User: How does a small protein hold on to a site that is part exposed strand edge, with backbone groups that need hydrogen-bond partners, and part helix, with greasy side chains set among charged ones? The target is a MIP18 family-like domain-containing protein from the Terrabacteria group, and the binder is a 63-residue minibinder.

Target sequence: MAVGLVRLAFDCEAWLSLFARGVSVATSSEDVHEKLRAVIDPEIGINIVDLGLIYDVKVEPYTAAEGEPEAQPDDEHATITMTLTTPGCPAGPTILKEVNDETVAMEHIRKVDIDLTFTPMWSEEMMSEDVRWILGR

Starting binder: DNHLRLHVIRYRDGGEIVYKIGFERNGEPVGIITITHELVFLRFLAYLLQDEEVKEVIFEDLQ

Here is the predicted structure of the unmutated complex.
């Protein structure tokens, strides 16, 4: 019964294709970006999405790790790669906490991982075109 | 009530020190924040330790 599954596991991509359980995510990366527009950088007064602080967002089905509570069928896991305008940003702690809290409050999001990075370092070129226009760039 | 437990983990990965702060709400893991910049990590940790919802902090040094 499981022998065929074990042999297919030597090719993880083929295994996932053959036995994908088909729990699609209801939450898109765009949904998360839109939610995070509620998070304002208080030093600049502009939301962190338009500032370019969010480098990447992934949403995937949540799989409970060993020892964790059983996942519900529609539970989702969001992974956010983000930065701050500088490492010394005084609002950094507040922004990080708000990103976590806003994202985990979304209907299907069960777990949120935030990867704070300064590689690459943020620059003004990362801001949206509208924001650069407003600030005279 | 809404009780937060923090798991603060430090370890070395490829010559770089990695800090993780895991959040557990009512015994359930709900998120992890990963920071490799030490001063940013310390500032964030200090901010969290002032939060009244945080009832327990567990420190792990996995060097």
């Amino acid at each position: 019964m499981a022998v065929g599954l074990v042999r297919l596991a030597f090719d993880c991509e083929a295994w996932l294709s053959l036995f994908a359980r088909g729990v699609s995510v209801a939450t898109s990366s765009e949904d998360v970006h839109e939610k995070l527009r509620a998070v304002i950088d208080p030093e600049i007064g502009i939301n962190i999405v338009d500032l370019g602080l969010i480098y990447d967002v992934k949403v995937e089905p949540y799989t409970a790790a060993e020892g964790e509570p059983e996942a519900q069928p529609d539970d989702e896991h969001a992974t956010i790669t983000m930065t701050l305008t500088t490492p010394g940003c005084p609002a950094g702690p507040t922004i990080l906490k708000e990103v976590n809290d806003e994202t985990v409050a979304m209907e299907h999001i069960r777990k949120v991982d935030i990867d704070l990075t300064f590689t690459p370092m943020w620059s003004e070129e990362m801001m949206s075109e509208d924001v650069r226009w407003i600030l005279g760039r | 009530d809404n009780h937060l437990r923090l798991h603060v983990i430090r370890y070395r990965d490829g010559g770089e020190i990695v800090y993780k702060i895991g959040f557990e709400r009512n015994g359930e893991p709900v998120g992890i924040i990963t920071i490799t910049h030490e001063l940013v990590f310390l500032r964030f940790l200090a901010y969290l330790l002032q939060d009244e919802e945080v009832k327990e902090v567990i420190f792990e040094d996995l060097q």

Reply: The structures and every effect on binding described here come from prediction, not laboratory measurement. In the starting model, the binder's third strand pairs with the target's strand from V112 to L116. The binder's helix lies against target P87, P93, L96, K97 and F118. This design is the first baseline, and each candidate makes substitutions in the baseline of the moment.

User: How does affinity compare if the binder differs only by I33->L?

Reply: Predicted affinity is far lower. I33, on the pairing strand, rests against target I114, and with leucine the model finds no dependable binding arrangement. Isoleucine branches next to the backbone, which suits strands, so shape probably matters as well as greasiness.

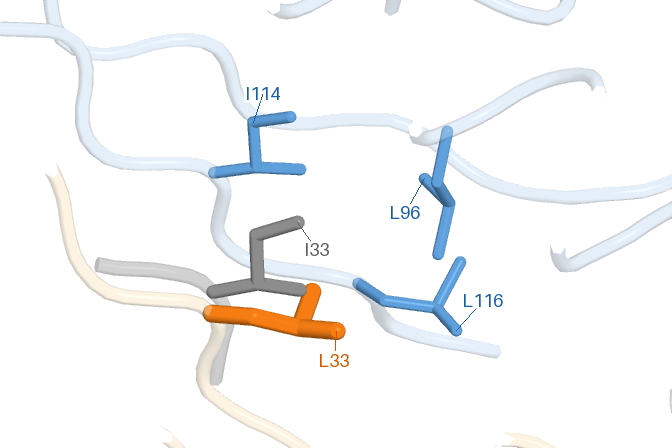
I33->L near target L96, I114 and L116, with the old side chain gray, the new one orange and target residues blue. Each close-up shows one of several predicted models, with close polar atoms joined by dashes; the description keeps to bonds found in a majority of the models.

User: Does the binder attach better after R25->E?

Reply: No, it is predicted to attach less well. Neither residue at this second-strand position keeps a lasting contact with the target, so the contacts leave the loss unexplained.

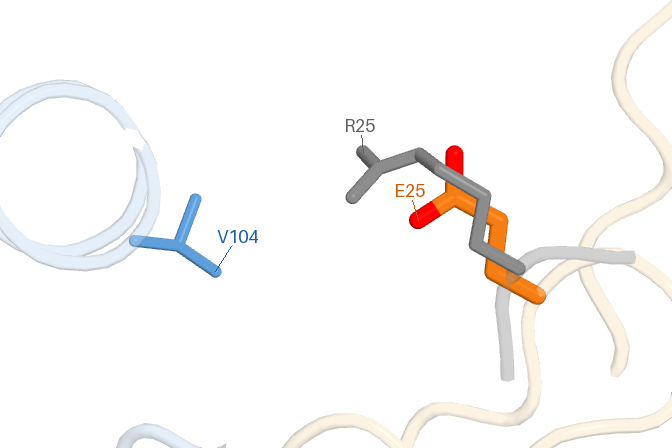
R25->E, shown with target V104.

User: Would T34->N cost it grip?

Reply: Yes, the modelled grip loosens. The backbone of T34 hydrogen-bonds to target I114 and L116, while the variant's placement is uncertain. Asparagine favors strands less than threonine does, which may unsettle the pairing.

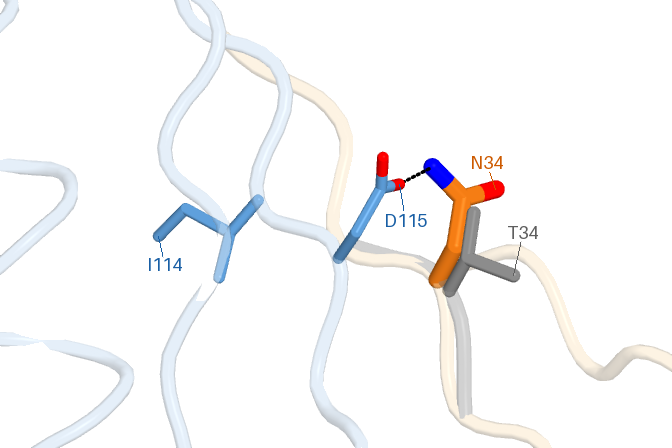
T34->N beside target I114 and D115.

User: Is V30->Y + I35->Y + L48->Q harmful or helpful?

Reply: Very harmful, by prediction. V30 pairs with target V112, I35 leans on L116, and the helix residue L48 meets K97. With the substitutions, no trustworthy complex emerges. Bulky rings may crowd the strand, or glutamine may weaken the helix contact, but the effects cannot be separated.

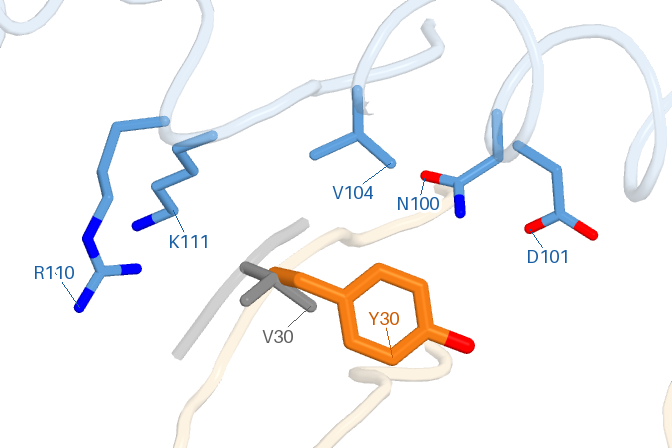
V30->Y amid target N100, D101, V104, R110 and K111.

User: What happens to affinity with E28->V + I33->V + T34->A?

Reply: It is computed to fall. Position 28 keeps its contact with target P69 but loses a salt bridge to R110. V33 still touches I114, and A34 retains the backbone bonds. Smaller side chains may fill the interface less well, though none can be blamed individually.

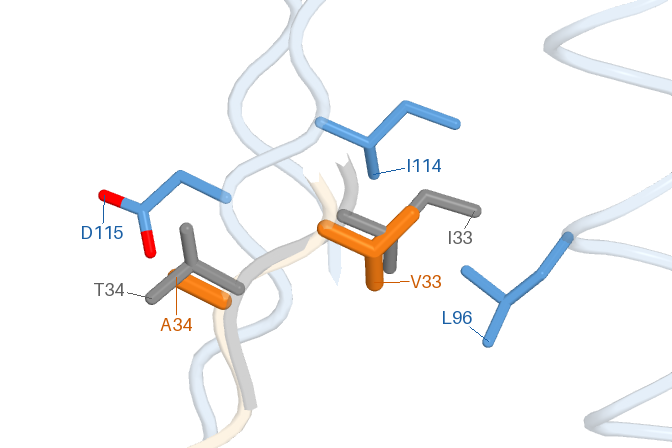
T34->A and I33->V near target L96, I114 and D115.

User: Does E28->Q make it attach better?

Reply: Yes, the prediction improves, and this becomes the baseline. Glutamine stays against target P69 and trades the salt bridge with R110 for a hydrogen bond and close contact. Target E68 is nearby, so shedding a negative charge may suit this mixed patch.

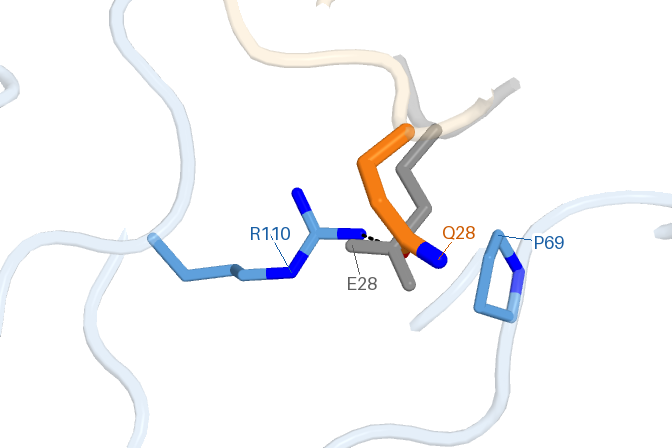
E28->Q with target P69 and R110.

User: Would L4->I + F44->K + D51->Q loosen its hold?

Reply: Yes, greatly, in the prediction, which no longer settles on a bound position. In the baseline, L4 grazes target K97, the loop residue D51 forms a salt bridge with it, and F44 covers P93 and L96. Putting a charge on that greasy patch is a plausible cause, but it is not tested alone.

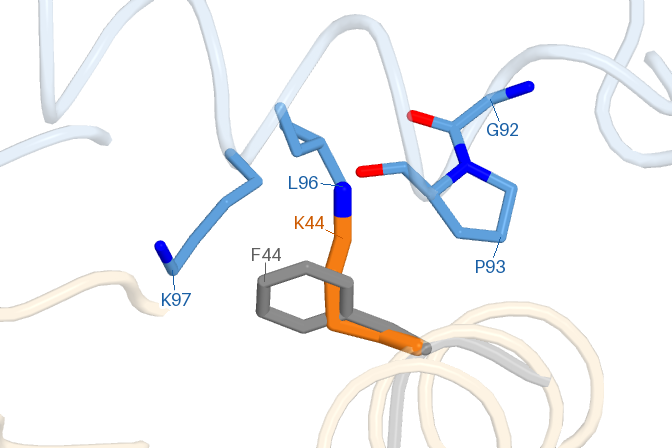
F44->K, laid onto the earlier design's pose, with target G92, P93, L96 and K97.

User: Does R43->S help or harm the complex?

Reply: It is predicted to do severe harm. R43 reaches from the binder's helix to hydrogen-bond with the backbone of target G88. Serine is probably too short to replace that link, and the variant has no reliable docking.

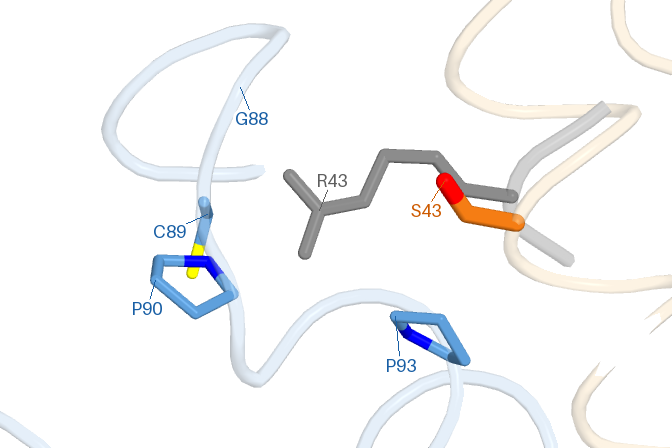
R43->S near target G88, C89, P90 and P93.

User: How does D51->E compare in affinity?

Reply: Expected affinity is lower. The charge is unchanged, yet E51 loses the salt bridge to target K97, which binder E53 takes up. Binder I32 also gains a backbone bond to D113 and loses contact with K111. The shorter acid may simply fit this loop better.

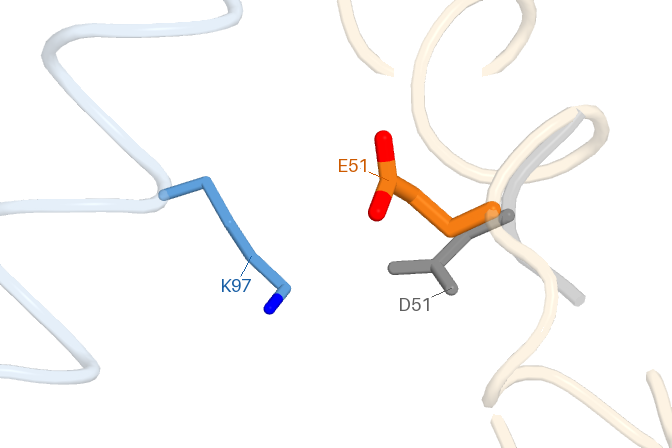
D51->E and target K97.

User: Is attachment better with P29->I?

Reply: Yes, far better in the model, and this is the new baseline. The backbone hydrogen bond at this position shifts from target R110 to E68. Proline lacks a backbone NH, whereas isoleucine supplies one and favors strands, which may steady the start of the pairing strand.

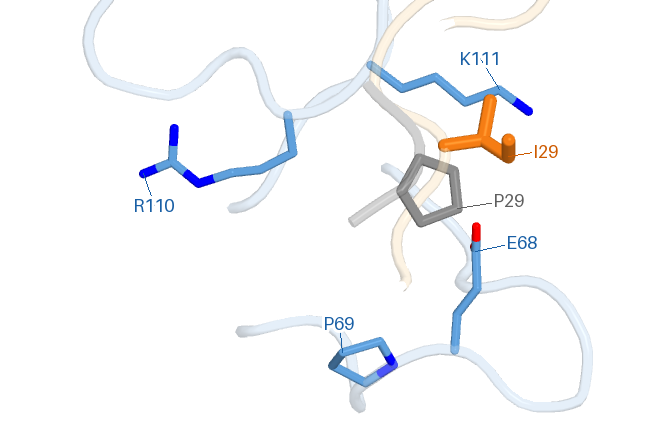
P29->I among target E68, P69, R110 and K111.

User: Does L4->F + I29->N + L48->F lose grip?

Reply: Yes, the predicted loss is large. N29 only brushes target E68 and R110, without the backbone bond. F4 makes no lasting contact, while F48 still meets K97. Binder F44 gains contacts with L84, G92 and L116, but F23 leaves K97 and N100, and R43 leaves P93. Undoing the isoleucine may contribute, though the cause is not isolated.

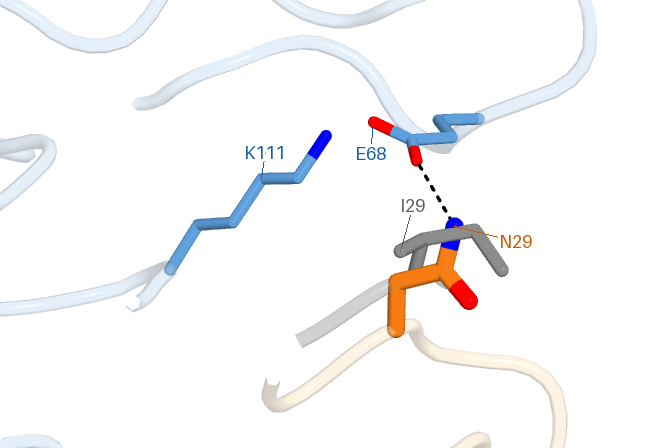
I29->N near target E68 and K111.

User: Is I32->V helpful or harmful?

Reply: Neither, as modelled, so the baseline stays. Valine gives up the contact with target K111 but keeps the backbone bonds to V112 and I114. That suggests the K111 contact is dispensable when a branched, nonpolar residue remains.

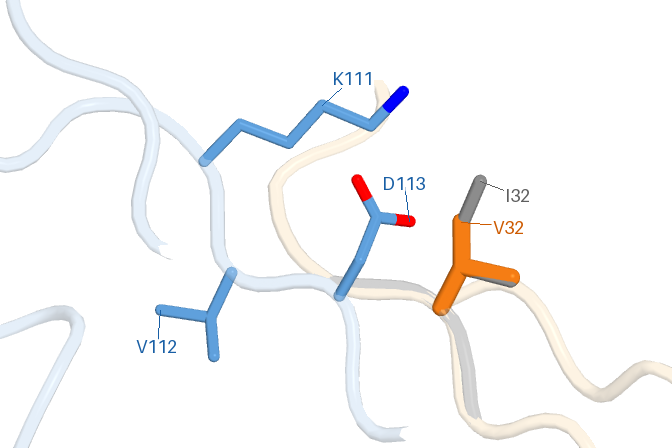
I32->V beside target K111, V112 and D113.

User: Where does Y47->F + L48->E + E53->D leave affinity?

Reply: Far lower by prediction, with no convincing bound arrangement. In the baseline, Y47 lies across target P93, T94 and K97, L48 presses on K97, and E53 just reaches it. An acid at 48 might seem to suit lysine, but leucine may be serving its greasy stem. The other substitutions could also be responsible.

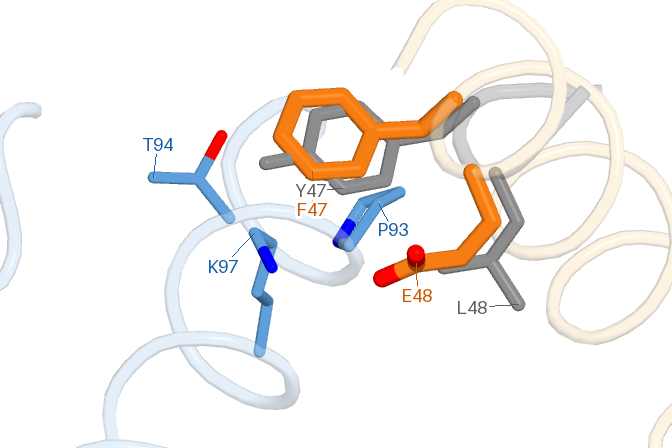
Y47->F and L48->E with target P93, T94 and K97.

User: Does Y47->N attach any better?

Reply: No, computed attachment is weaker. Asparagine keeps target P93 but lets go of T94 and K97. Binder D51 and E53 gain salt bridges to K97, although E53 also nears the like-charged D101. The new bridges apparently cannot replace a broad ring against the target's helix.

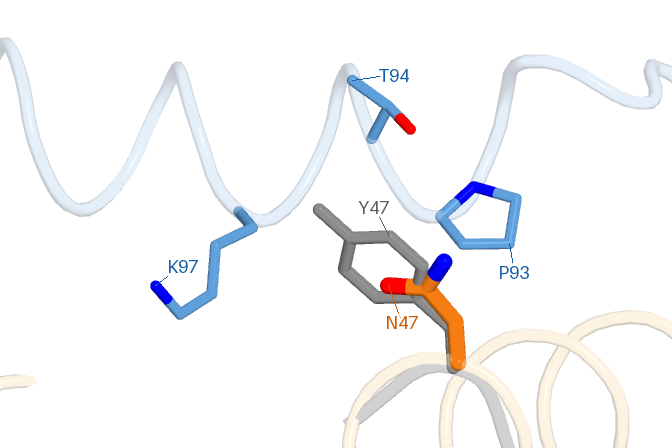
Y47->N facing target P93, T94 and K97.

User: Would Q28->M weaken the grip?

Reply: No, the predicted grip is about the same, and glutamine stays. In this baseline Q28 only skims target Y62, E68, P69 and R110, while methionine settles against P69 and R110. Binder I29 gains a backbone bond to R110 and R43 loses contact with P93, so the changes may cancel.

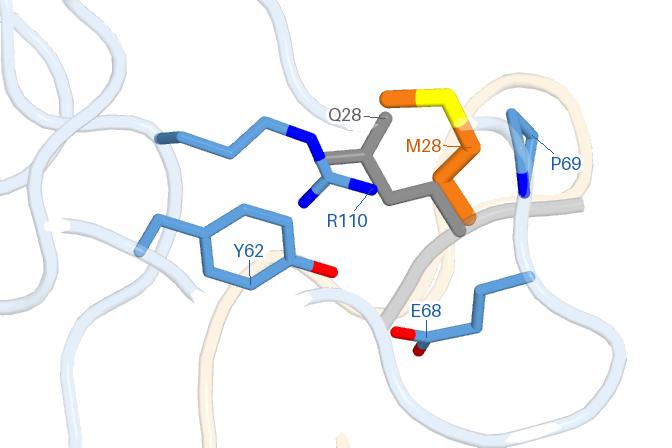
Q28->M among target Y62, E68, P69 and R110.

User: Is I32->K good or bad for the complex?

Reply: The model finds it very damaging. Lysine keeps the strand pairing and adds a salt bridge and a backbone bond to target D113, while binder Q28 gains contacts with P69 and R110. However, the K111 contact goes, binder I29 loses its bond to E68, I33 leaves L96, and F23 leaves K97. Since valine is tolerated, losing a branched, nonpolar side chain may be the problem.

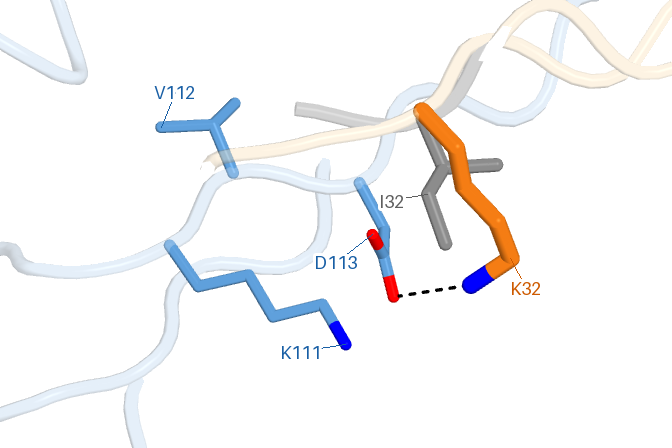
I32->K beside target K111, V112 and D113.

User: How does affinity change with I29->R?

Reply: It drops sharply in the prediction. R29 keeps the backbone bond to target E68, and new contacts appear elsewhere, including a salt bridge from binder D51 to K97. Binder F23, though, loses K97 and N100. A backbone NH alone therefore seems insufficient, and isoleucine's shape or nonpolar character probably counts too.

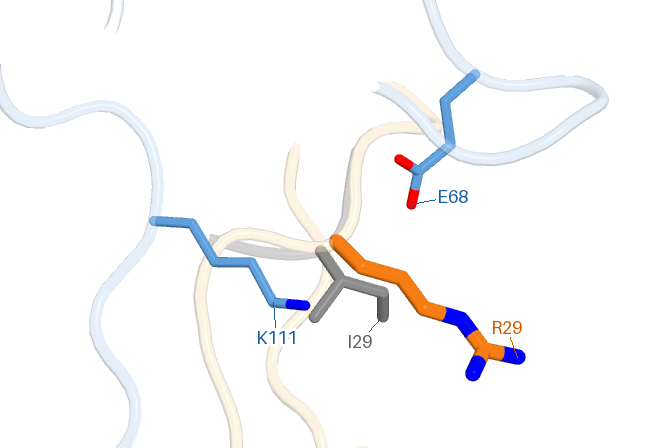
I29->R near target E68 and K111.

User: Does V40->F improve attachment?

Reply: No, it is expected to attach about as before, and valine is kept. V40, in the helix, touches target P87 and F118. Phenylalanine reaches L84, G92, P93, L96 and L116 instead, and binder R43 gains a bond to the backbone of C89. It seems to trade one nonpolar patch for another.

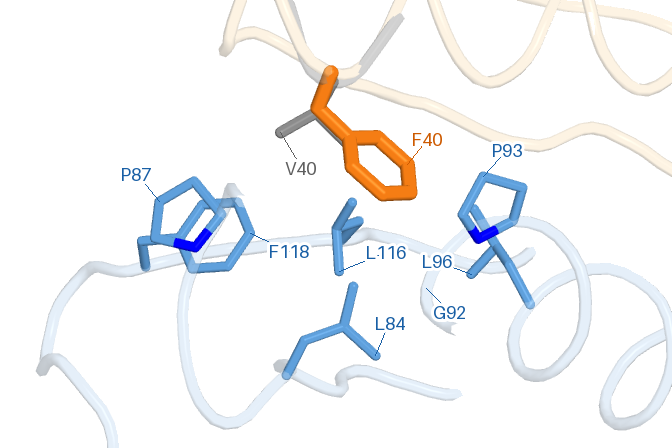
V40->F with target L84, P87, G92, P93, L96, L116 and F118.

User: Would G22->V + Q28->R + G31->S lose grip?

Reply: No, the modelled grip tightens, and this becomes the baseline. S31 hydrogen-bonds to target N100 and nestles against V112, where glycine hardly reaches either. R28 lies against P69 and R110 despite sharing the latter's charge. V22 makes no lasting target contact but may stiffen the second strand. Binder I29 gains a backbone bond to R110, I33 reaches N100 and F44 reaches K97, while F23 loses K97 and N100. No single substitution can take the credit.

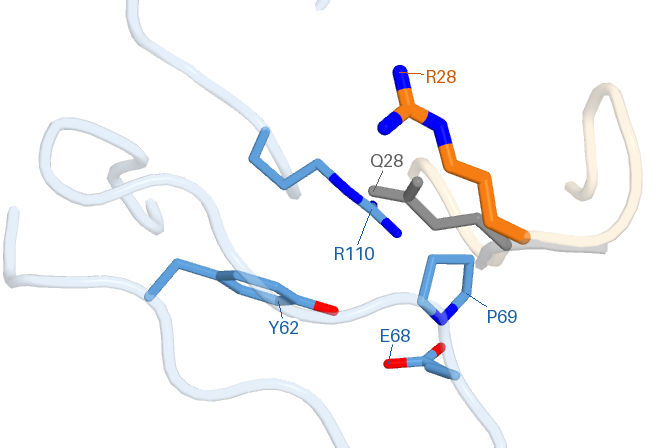
Q28->R among target Y62, E68, P69 and R110.

User: Which design comes out best, and what does this target want?

Reply: The best carries G22->V + E28->R + P29->I + G31->S. It is predicted to bind far better than the start, with a confidently modelled interface.

Final binder: DNHLRLHVIRYRDGGEIVYKIVFERNGRIVSIITITHELVFLRFLAYLLQDEEVKEVIFEDLQ

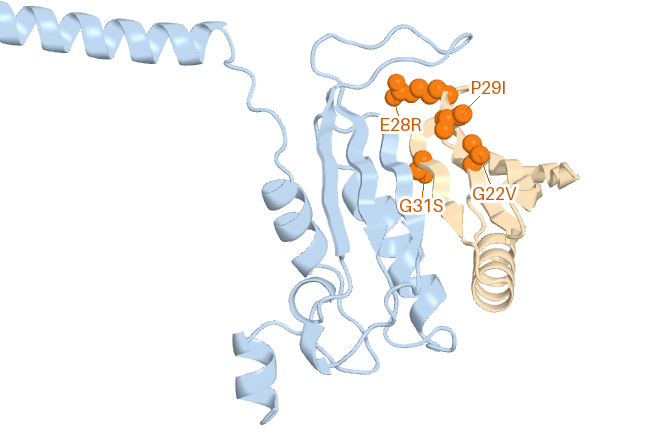
The whole final complex, with the target pale blue, the binder pale orange and side chains that differ from the start as orange spheres.

The predictions favor a binder strand whose positions 30, 32 and 34 pair with the backbone of target V112, I114 and L116. Side chains that branch next to the backbone suit it: isoleucine at 29 and 33, isoleucine or valine at 32, and threonine at 34. Position 28 accepts long side chains against target P69 and R110, with glutamine preferred to glutamate. Serine at 31 can reach target N100, though its benefit is seen only in combination.

On the binder's helix, they favor R43 for reaching the backbone of target G88, a tyrosine ring at 47 over P93, T94 and K97, and valine or phenylalanine at 40. Nonpolar F44 and L48 look worth keeping, though they are only changed in groups. Aspartate suits position 51 beside target K97, and R25 does better than glutamate for unclear reasons.

They argue against long positive side chains at 29 and 32, leucine at 33, asparagine at 34, and small replacements at 43 or 47. An extra salt bridge is no assurance of better predicted binding here, especially when nonpolar contacts are lost along the way.